The binder, a 114-residue nanobody, covers a largely helical surface on a LysM domain-containing protein from Bdelloidea. In the starting model, this surface consists mainly of two helical stretches and their adjoining loops, where alanines and a tyrosine lie among charged and polar side chains. All structures and binding effects described here are computed rather than measured.

Target sequence: MSQYVVKAGDNLWDIAEKLLGDGHRHEEIQRINNLTSADIRPGQILMIPGQGHGATNHVTTSHSNISHGNTSISKDEFDTALTSNNYPVQHRKYDYFIQSIDDASIATKSEAAMYLATLLHESSGLRVTKENPNSESNRAYGTYIGRGYIQLSSEANYRAASHDLGEDYVTYPDSVSQDPHAWNVSAWYWKNQVHQHVKNGFTATVTHGIRPLEPHIHERKIIYGNVCKAFHVHQQQ

Starting binder sequence: DVQLQESGGGLVQAGGSLRLSCAASGSLASMDNKGWWRQAPGKEREFVARISSSGEIDLADSVKGRFTISIDSAENTLALQMNRLKPEDTAVYYCFAIDNNMYWGQGTQVTVSS

Structure prediction before any mutation:
């Protein structure tokens, strides 16, 4: 952890984007510094990684327009992301996806592409929301096999999601495989466990946030590349 | 991160017994699930046994009646007692444990000669 002296014109979002690689991580800066608001002043000392980085590494104004269901990711872009990966169009899931971006505090198209690519891979195009309980790989999890678009697994994760979302997924785990819970849990998991790795690129996001020993990283990268093309964003390694 | 280390593997004649042990850097009793996988050369990983934090046990059909899984909370070890071993049981055996993530050991070789 290091110190950064706030400069004229700074805001927490831009500082987090420059120093942490993702403006969403401004919440981490607020937590570490015990800030009750995003207001900062020149000369204020913030505890954060890095110091004095003046370069912006952000994509243009298009990522600043990513917001709750507005203009940043169109229905056509969402549909193309599915069809370019040979998945059928999911007519009733676009609004859920846009809401889940907001719920996950995803503010860039680049991160939204990583998020959707991950969900497409985990759920076979937003279609398969429950793992086979009898498969060899899933027997290790007992009752709490992968469910939802993010394939939430383990009792510990089900309990944490239940607590944070005000649900009883421990008693009713199949709820996680149904909308809107499948979306709510996906956004929750991404925000709390995955988002912090996004600054390090797609491979690191998958291996540190989703699956440490991912045997299918190449397949995930193909899906991610197709989603990036559909969203008109640059693919990060 | 939880570190897991298997021991107790080796060469045994068919019909014999082995006891595998898995030591952990964190409390096994509090993990949601812990158990054993195995992988024979050229084959995919195969589930062997699981025990939950509440003591619920699941055994693969191929090992039921021959293998027993248990936890020694005082020594913080997971054990797999393997009886009436067959050549088909030859594999690298991996201990696993699950909380928010799944952790694996480096594995121990079990070789059953005919």
């Amino acid at each position: 952890m290091s110190q950064y002296v706030v400069k004229a014109g700074d805001n927490l979002w831009d500082i987090a984007e420059k120093l942490l690689g993702d403006g969403h991580r401004h919440e981490e800066i607020q937590r570490i510094n015990n800030l009750t608001s995003a207001d900062i002043r020149p000369g204020q000392i913030l505890m954060i990684p890095g110091q004095g980085h003046g370069a912006t590494n952000h994509v243009t104004t298009s990522h600043s327009n990513i917001s709750h269901g507005n203009t940043s990711i169109s229905k056509d872009e969402f549909d193309t992301a599915l069809t370019s990966n040979n998945y059928p169009v999911q007519h009733r899931k676009y609004d859920y996806f846009i809401q889940s971006i907001d719920d996950a505090s995803i503010a860039t198209k680049s991160e939204a592409a990583m998020y959707l690519a991950t969900l497409l891979h985990e759920s076979s195009g937003l279609r398969v929301t429950k793992e086979n309980p009898n498969s060899e790989s899933n027997r290790a999890y007992g009752t709490y096999i992968g469910r939802g678009y993010i394939q939430l697994s383990s009792e510990a994760n089900y309990r944490a999601a239940s607590h944070d979302l005000g649900e009883d997924y421990v008693t009713y785990p199949d709820s996680v495989s149904q909308d809107p819970h499948a979306w709510n849990v996906s956004a929750w998991y991404w925000k709390n466990q995955v988002h912090q790795h996004v600054k390090n690129g797609f491979t690191a996001t998958v291996t540190h946030g989703i699956r440490p020993l991912e045997p299918h990283i190449h397949e995930r990268k193909i899906i991610y590349g197709n989603v990036c093309k559909a969203f008109h964003v640059h693919q990060q390694q | 991160d939880v570190q897991l280390q298997e021991s107790g593997g080796g060469l045994v004649q068919a019909g014999g017994s082995l006891r595998l042990s898995c030591a952990a850097s964190g409390s096994l009793a509090s993990m949601d699930n812990k158990g054993w996988w195995r992988q024979a050369p050229g084959k995919e990983r195969e589930f062997v046994a699981r025990i939950s934090s509440s003591g619920e046990i699941d055994l693969a059909d191929s090992v039921k009646g021959r293998f027993t899984i248990s936890i020694d909370s005082a020594e913080n070890t997971l054990a797999l007692q393997m009886n009436r071993l067959k050549p088909e049981d030859t594999a690298v055996y991996y201990c696993f444990a699950i909380d928010n993530n799944m952790y694996w050991g480096q594995g121990t070789q079990v070789t059953v000669s005919s």

Numbering is sequential along each chain and follows no antibody scheme. The target's first stretch, Glu136 to Tyr141, meets the binder's framework and all three of its complementarity-determining regions (CDRs). The second, around Ser154 to Asn157, meets CDR1 and CDR3. Each design is made from, and compared with, the best one so far, called the reference.

## Design 1: D58Y

With D58Y, the binder is predicted to grip the target less well. In the reference, Asp58 in CDR2 forms a salt bridge with target Arg139. Tyrosine removes the negative charge and adds bulk, so losing that pairing is a likely cause, although the variant cannot be placed reliably on the target. Asp58 stays.

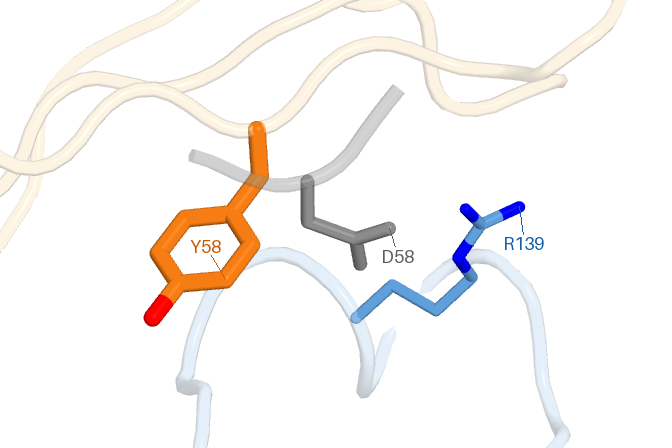
D58Y beside target Arg139, with the old side chain in gray, the new one in orange and the target in blue. In every panel, a dashed line is a polar contact in that particular model; the discussion ignores those that don't recur across predictions.

## Design 2: L59Q

Adding L59Q should leave binding about the same. This CDR2 position hydrogen-bonds to target Arg139 through its backbone, which glutamine does just as leucine does. That probably explains why the move to a polar side chain matters little, and the replacement is not kept.

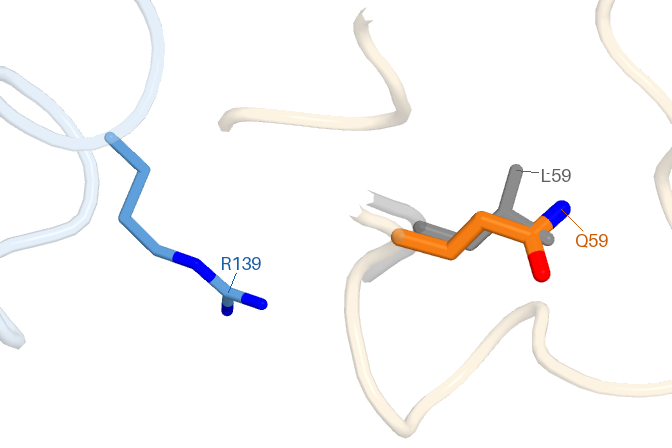
L59Q shown with target Arg139.

## Design 3: R50I

If R50I is introduced, binding is expected to weaken. Arg50 in CDR2 donates a hydrogen bond to the backbone of target Arg139 and rests against target Ala140. The short, branched side chain of isoleucine has no donor, which may account for the loss, but its own contacts are uncertain. The reference is unchanged.

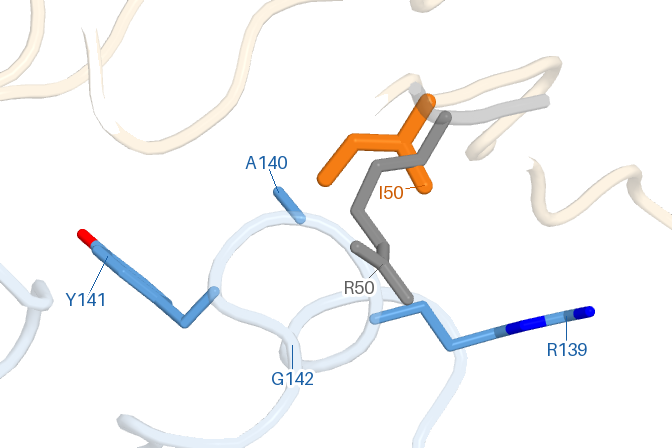
R50I with target Arg139, Ala140, Tyr141 and Gly142.

## Design 4: R50S

The predicted outcome of R50S for target engagement is a loss. Serine can form hydrogen bonds, but it is probably too short to replace arginine against the target's Arg139 backbone and Ala140. No dependable binding arrangement emerges to confirm this. Together, the two replacements suggest that the position needs both reach and a donor, and Arg50 is retained.

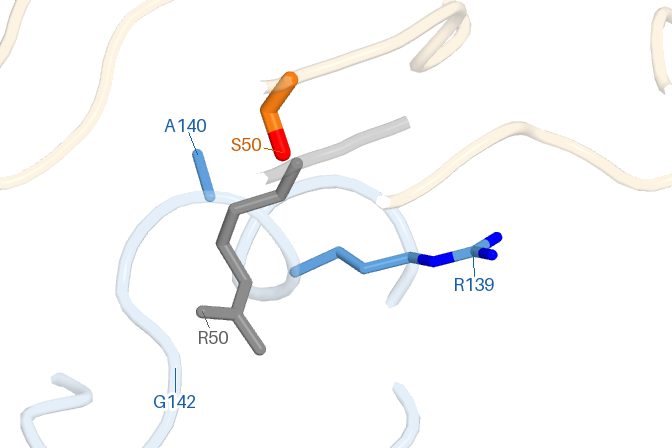
R50S with target Arg139, Ala140 and Gly142.

## Design 5: I98K

Against the reference, the I98K variant loses on predicted affinity. Ile98 in CDR3 lies against target Ala140 and Tyr141, a small nonpolar patch. Burying a lysine charge there would plausibly be costly, though the model leaves the variant's position unresolved. The replacement is dropped.

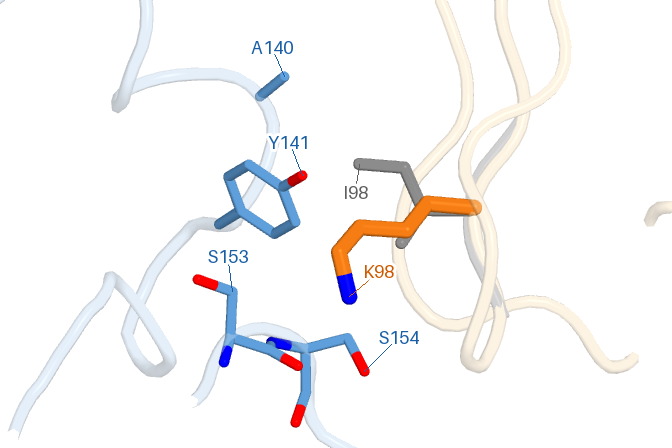
I98K laid onto the reference pose, with target Ala140, Tyr141, Ser153 and Ser154.

## Design 6: I98Y

With I98Y, the modelled grip on the target is weaker. Tyrosine is uncharged, but its ring may be too large for the space that isoleucine fills beside target Ala140 and Tyr141. This remains an inference, since the variant's placement is doubtful. The starting binder is still the reference.

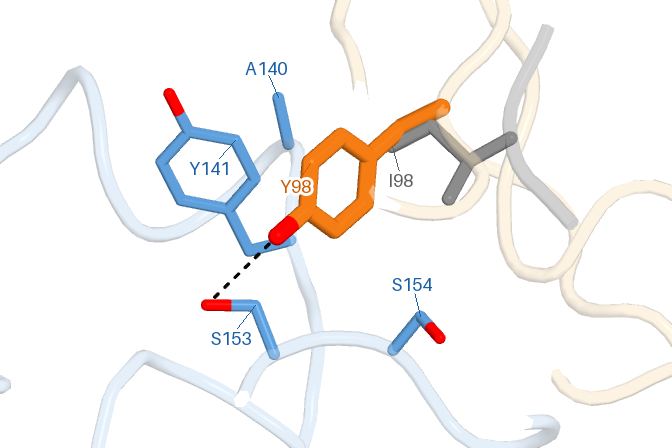
I98Y with target Ala140, Tyr141, Ser153 and Ser154.

## Design 7: R50K/I98V/M102H

Adding R50K/I98V/M102H should make binding weaker. In the reference, binder Arg50 and Ile98 together cover target Arg139 to Tyr141, and Met102 in CDR3 also leans on Tyr141. Lysine keeps the charge but lacks arginine's broad hydrogen-bonding group, valine is smaller than isoleucine, and histidine is more polar than methionine. The new contacts cannot be established, and the loss cannot be assigned to one replacement. None is kept.

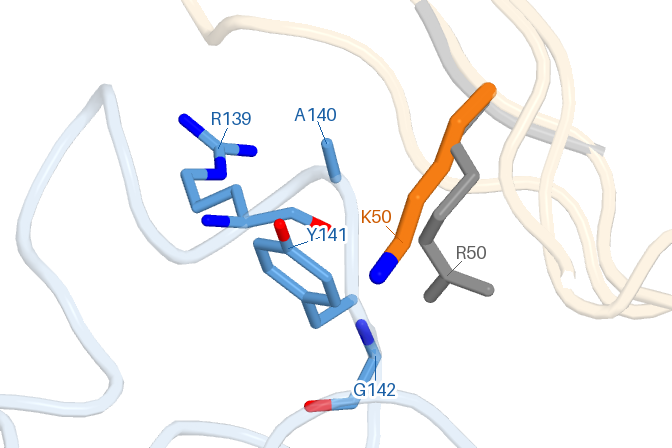
R50K, with the variant laid onto the reference pose beside target Arg139, Ala140, Tyr141 and Gly142.

## Design 8: S53R/L59D/D99Y

If S53R/L59D/D99Y is introduced, binding is predicted to improve. In CDR3, Tyr99 keeps the backbone hydrogen bond that aspartate makes to target Ser154. Its larger side chain also hydrogen-bonds to target Asn33 and lies against target Met47 and Ala156. Binder Ser27, Met31 and Asn100 gain contacts with target Gly43, Ile45 and Gln3, respectively.

In CDR2, Asp59 preserves the backbone bond to target Arg139. Arg53 replaces a serine with no stable contact and sits near target Arg159, a potentially repulsive pairing. Wider coverage of the target's N-terminal region may explain the gain, but no single replacement can be credited. This design becomes the reference.

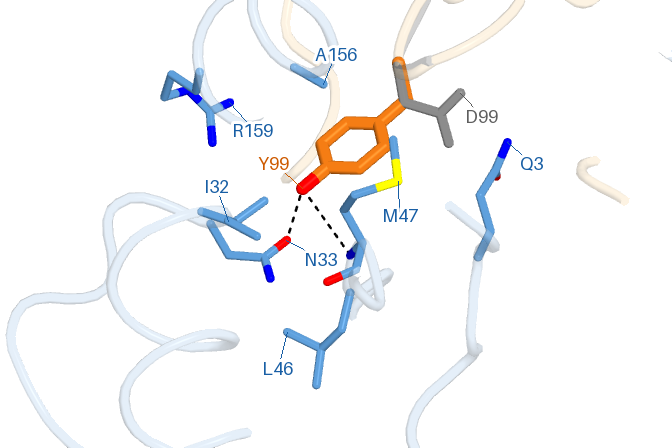
D99Y, with the old binder laid onto the new pose, among target residues including Asn33, Met47, Ala156 and Arg159.

## Design 9: L28I

The computed outcome of L28I is a large improvement in target engagement. Neither leucine nor isoleucine at this CDR1 position touches the target consistently, so direct contacts do not explain the result. Branching closer to the backbone may alter how the loop sits. Elsewhere, binder Ser30 and Tyr103 now meet target Gln44 and Ile45, and binder Tyr99 hydrogen-bonds to target Arg159, while the contacts just gained by binder Ser27, Met31 and Asn100 are lost. L28I is carried forward.

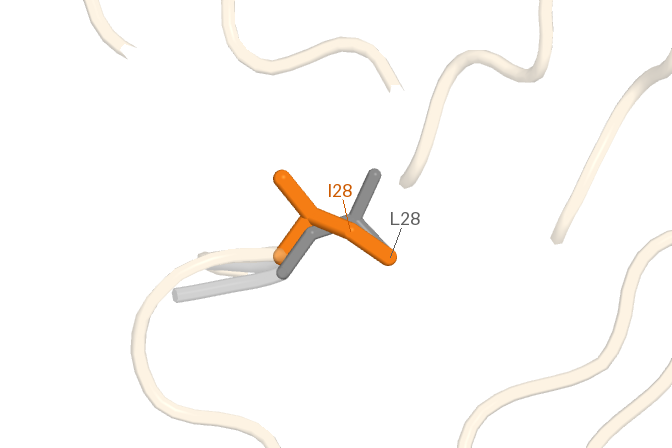
L28I, with no target residue close enough to be drawn.

## Design 10: D59Y

Against the reference, the D59Y variant loses on modelled affinity. The backbone hydrogen bond to target Arg139 persists, so the contacts offer no explanation. The position may accommodate a ring poorly, or a negative charge may help near that arginine. Asp59 stays.

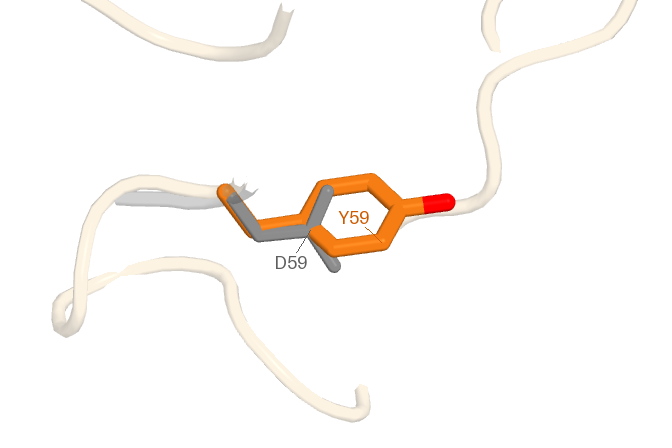
D59Y, with no target residue near enough to appear.

## Design 11: N100F

With N100F, the binder is predicted to grip the target better. Asn100 in CDR3 hydrogen-bonds to target Gln3, touches target Met47 and bonds through its backbone to target Asn157. Phe100 keeps that backbone bond, adds another to target Ser154 and settles against target Ala156 and Asn157.

The position's contacts with the target's N-terminal region disappear, as do those of binder Val2, Ser30 and Arg53. A broad ring seated on the helix appears to be worth more than these. The design becomes the reference.

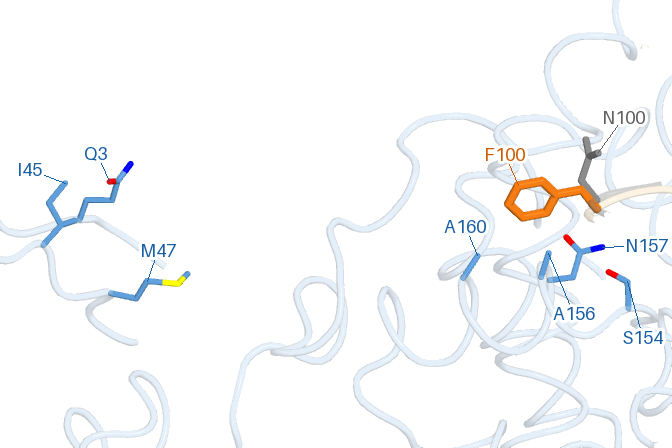
N100F among target residues including Gln3, Met47, Ser154, Ala156 and Asn157.

## Design 12: F100Y

Adding F100Y should make little difference to binding. Tyrosine reproduces phenylalanine's contacts with target Ser154, Ala156 and Asn157, although the binder shifts and its Tyr99 gains a hydrogen bond to target Arg159. The shared ring seems to matter more than the hydroxyl. Phe100 is retained.

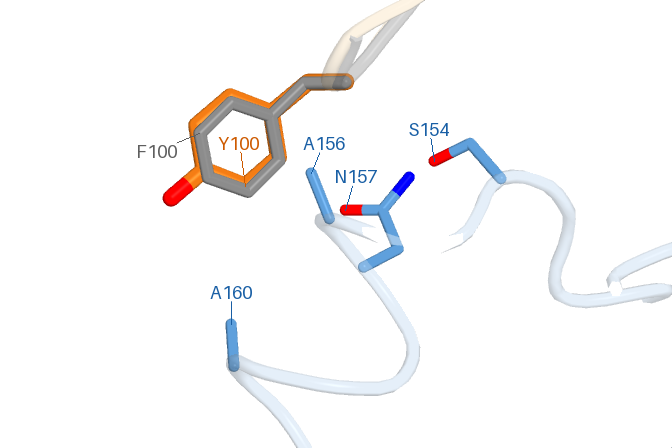
F100Y with target Ser154, Ala156, Asn157 and Ala160.

## Design 13: Y99F

If Y99F is introduced, binding is expected to stay about the same. Like tyrosine, Phe99 touches target Ala156 and bonds through its backbone to target Ser154. It also reaches target Gln3, Ile45, Leu46 and Met47, without evident benefit. The hydroxyl appears dispensable, but the reference keeps Tyr99.

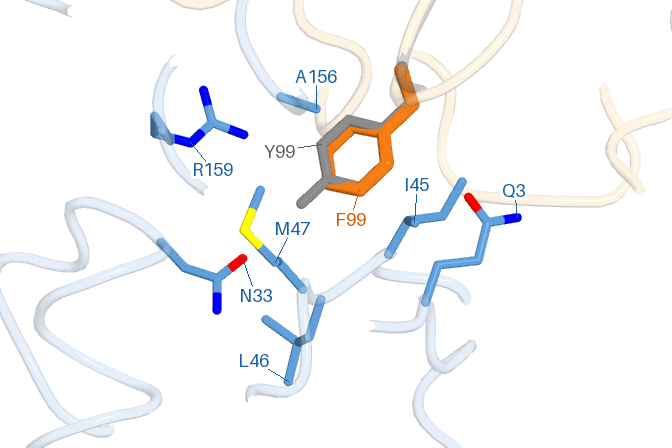
Y99F, with the old binder laid onto the new pose, among target residues including Gln3, Ile45, Leu46, Met47 and Ala156.

## Design 14: N101R

The predicted outcome of N101R is essentially no change in engagement. Asn101 in CDR3 has no lasting contact with the target, and the longer arginine only grazes target Pro212. The position probably lies at the margin of the interface, and the replacement is not adopted.

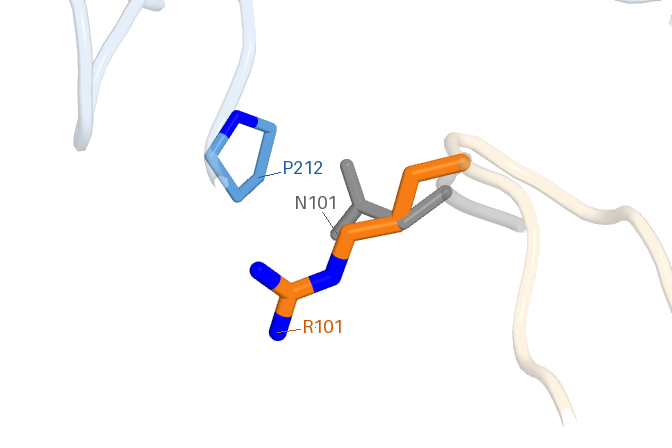
N101R beside target Pro212, with the old binder laid onto the new pose.

## Design 15: I98L/Y99F/F100V

Against the reference, the I98L/Y99F/F100V variant loses on computed affinity. Leu98 keeps target Tyr141 but trades Ala140 for Ser154. Phe99 retains the tyrosine's contacts and adds target Ile45 and Met47. Val100 gives up target Ser154, Ala156 and Asn157 for Gln3 and Met47, while binder Ser27 and Ser30 meet target Gln44.

Because Y99F alone is neutral, the loss more likely involves position 98, position 100 or both. None of these replacements is kept.

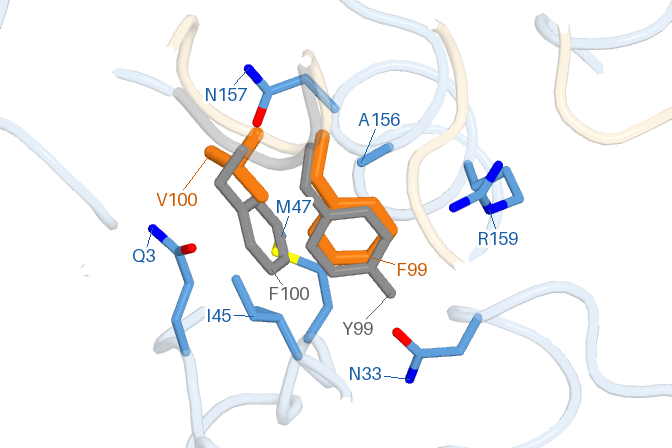
Y99F/F100V, with the old binder laid onto the new pose, among target residues including Gln3, Ile45, Met47, Ala156 and Asn157.

## The resulting interface

The best binder overall is design 11, which carries L28I/S53R/L59D/D99Y/N100F. It is predicted to bind far better than the starting nanobody, and its interface is modelled with confidence.

Final binder sequence: DVQLQESGGGLVQAGGSLRLSCAASGSIASMDNKGWWRQAPGKEREFVARISRSGEIDDADSVKGRFTISIDSAENTLALQMNRLKPEDTAVYYCFAIYFNMYWGQGTQVTVSS

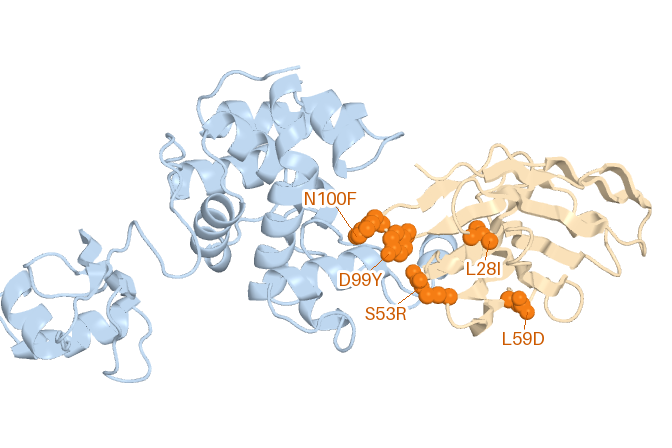
The whole final complex, with the target in pale blue, the binder in pale orange and the side chains that differ from the start as orange spheres.

Around target Arg139 to Tyr141, the predictions favor a binder with a long hydrogen-bond donor at Arg50, an acidic side chain at Asp58 and a compact aliphatic one at Ile98. Binder Trp37, Phe47, Phe96 and Met102 supply the surrounding nonpolar contact, though none is tested alone.

Around target Ser154 to Asn157, they favor an aromatic ring at binder position 100, with backbone hydrogen bonds from both 99 and 100. Phenylalanine and tyrosine serve about equally at either position. Binder Asp32, also untested, pairs with target Arg159. Away from direct contact, isoleucine is strongly favored over leucine at binder position 28, whereas the gain from Arg53, Asp59 and Tyr99 is established only for the group.

The predictions argue against shortening binder Arg50, placing tyrosine at 58 or 59, and putting lysine or tyrosine at 98. They also favor preserving contact with the two helical stretches over trading it for contact with the target's N-terminal region.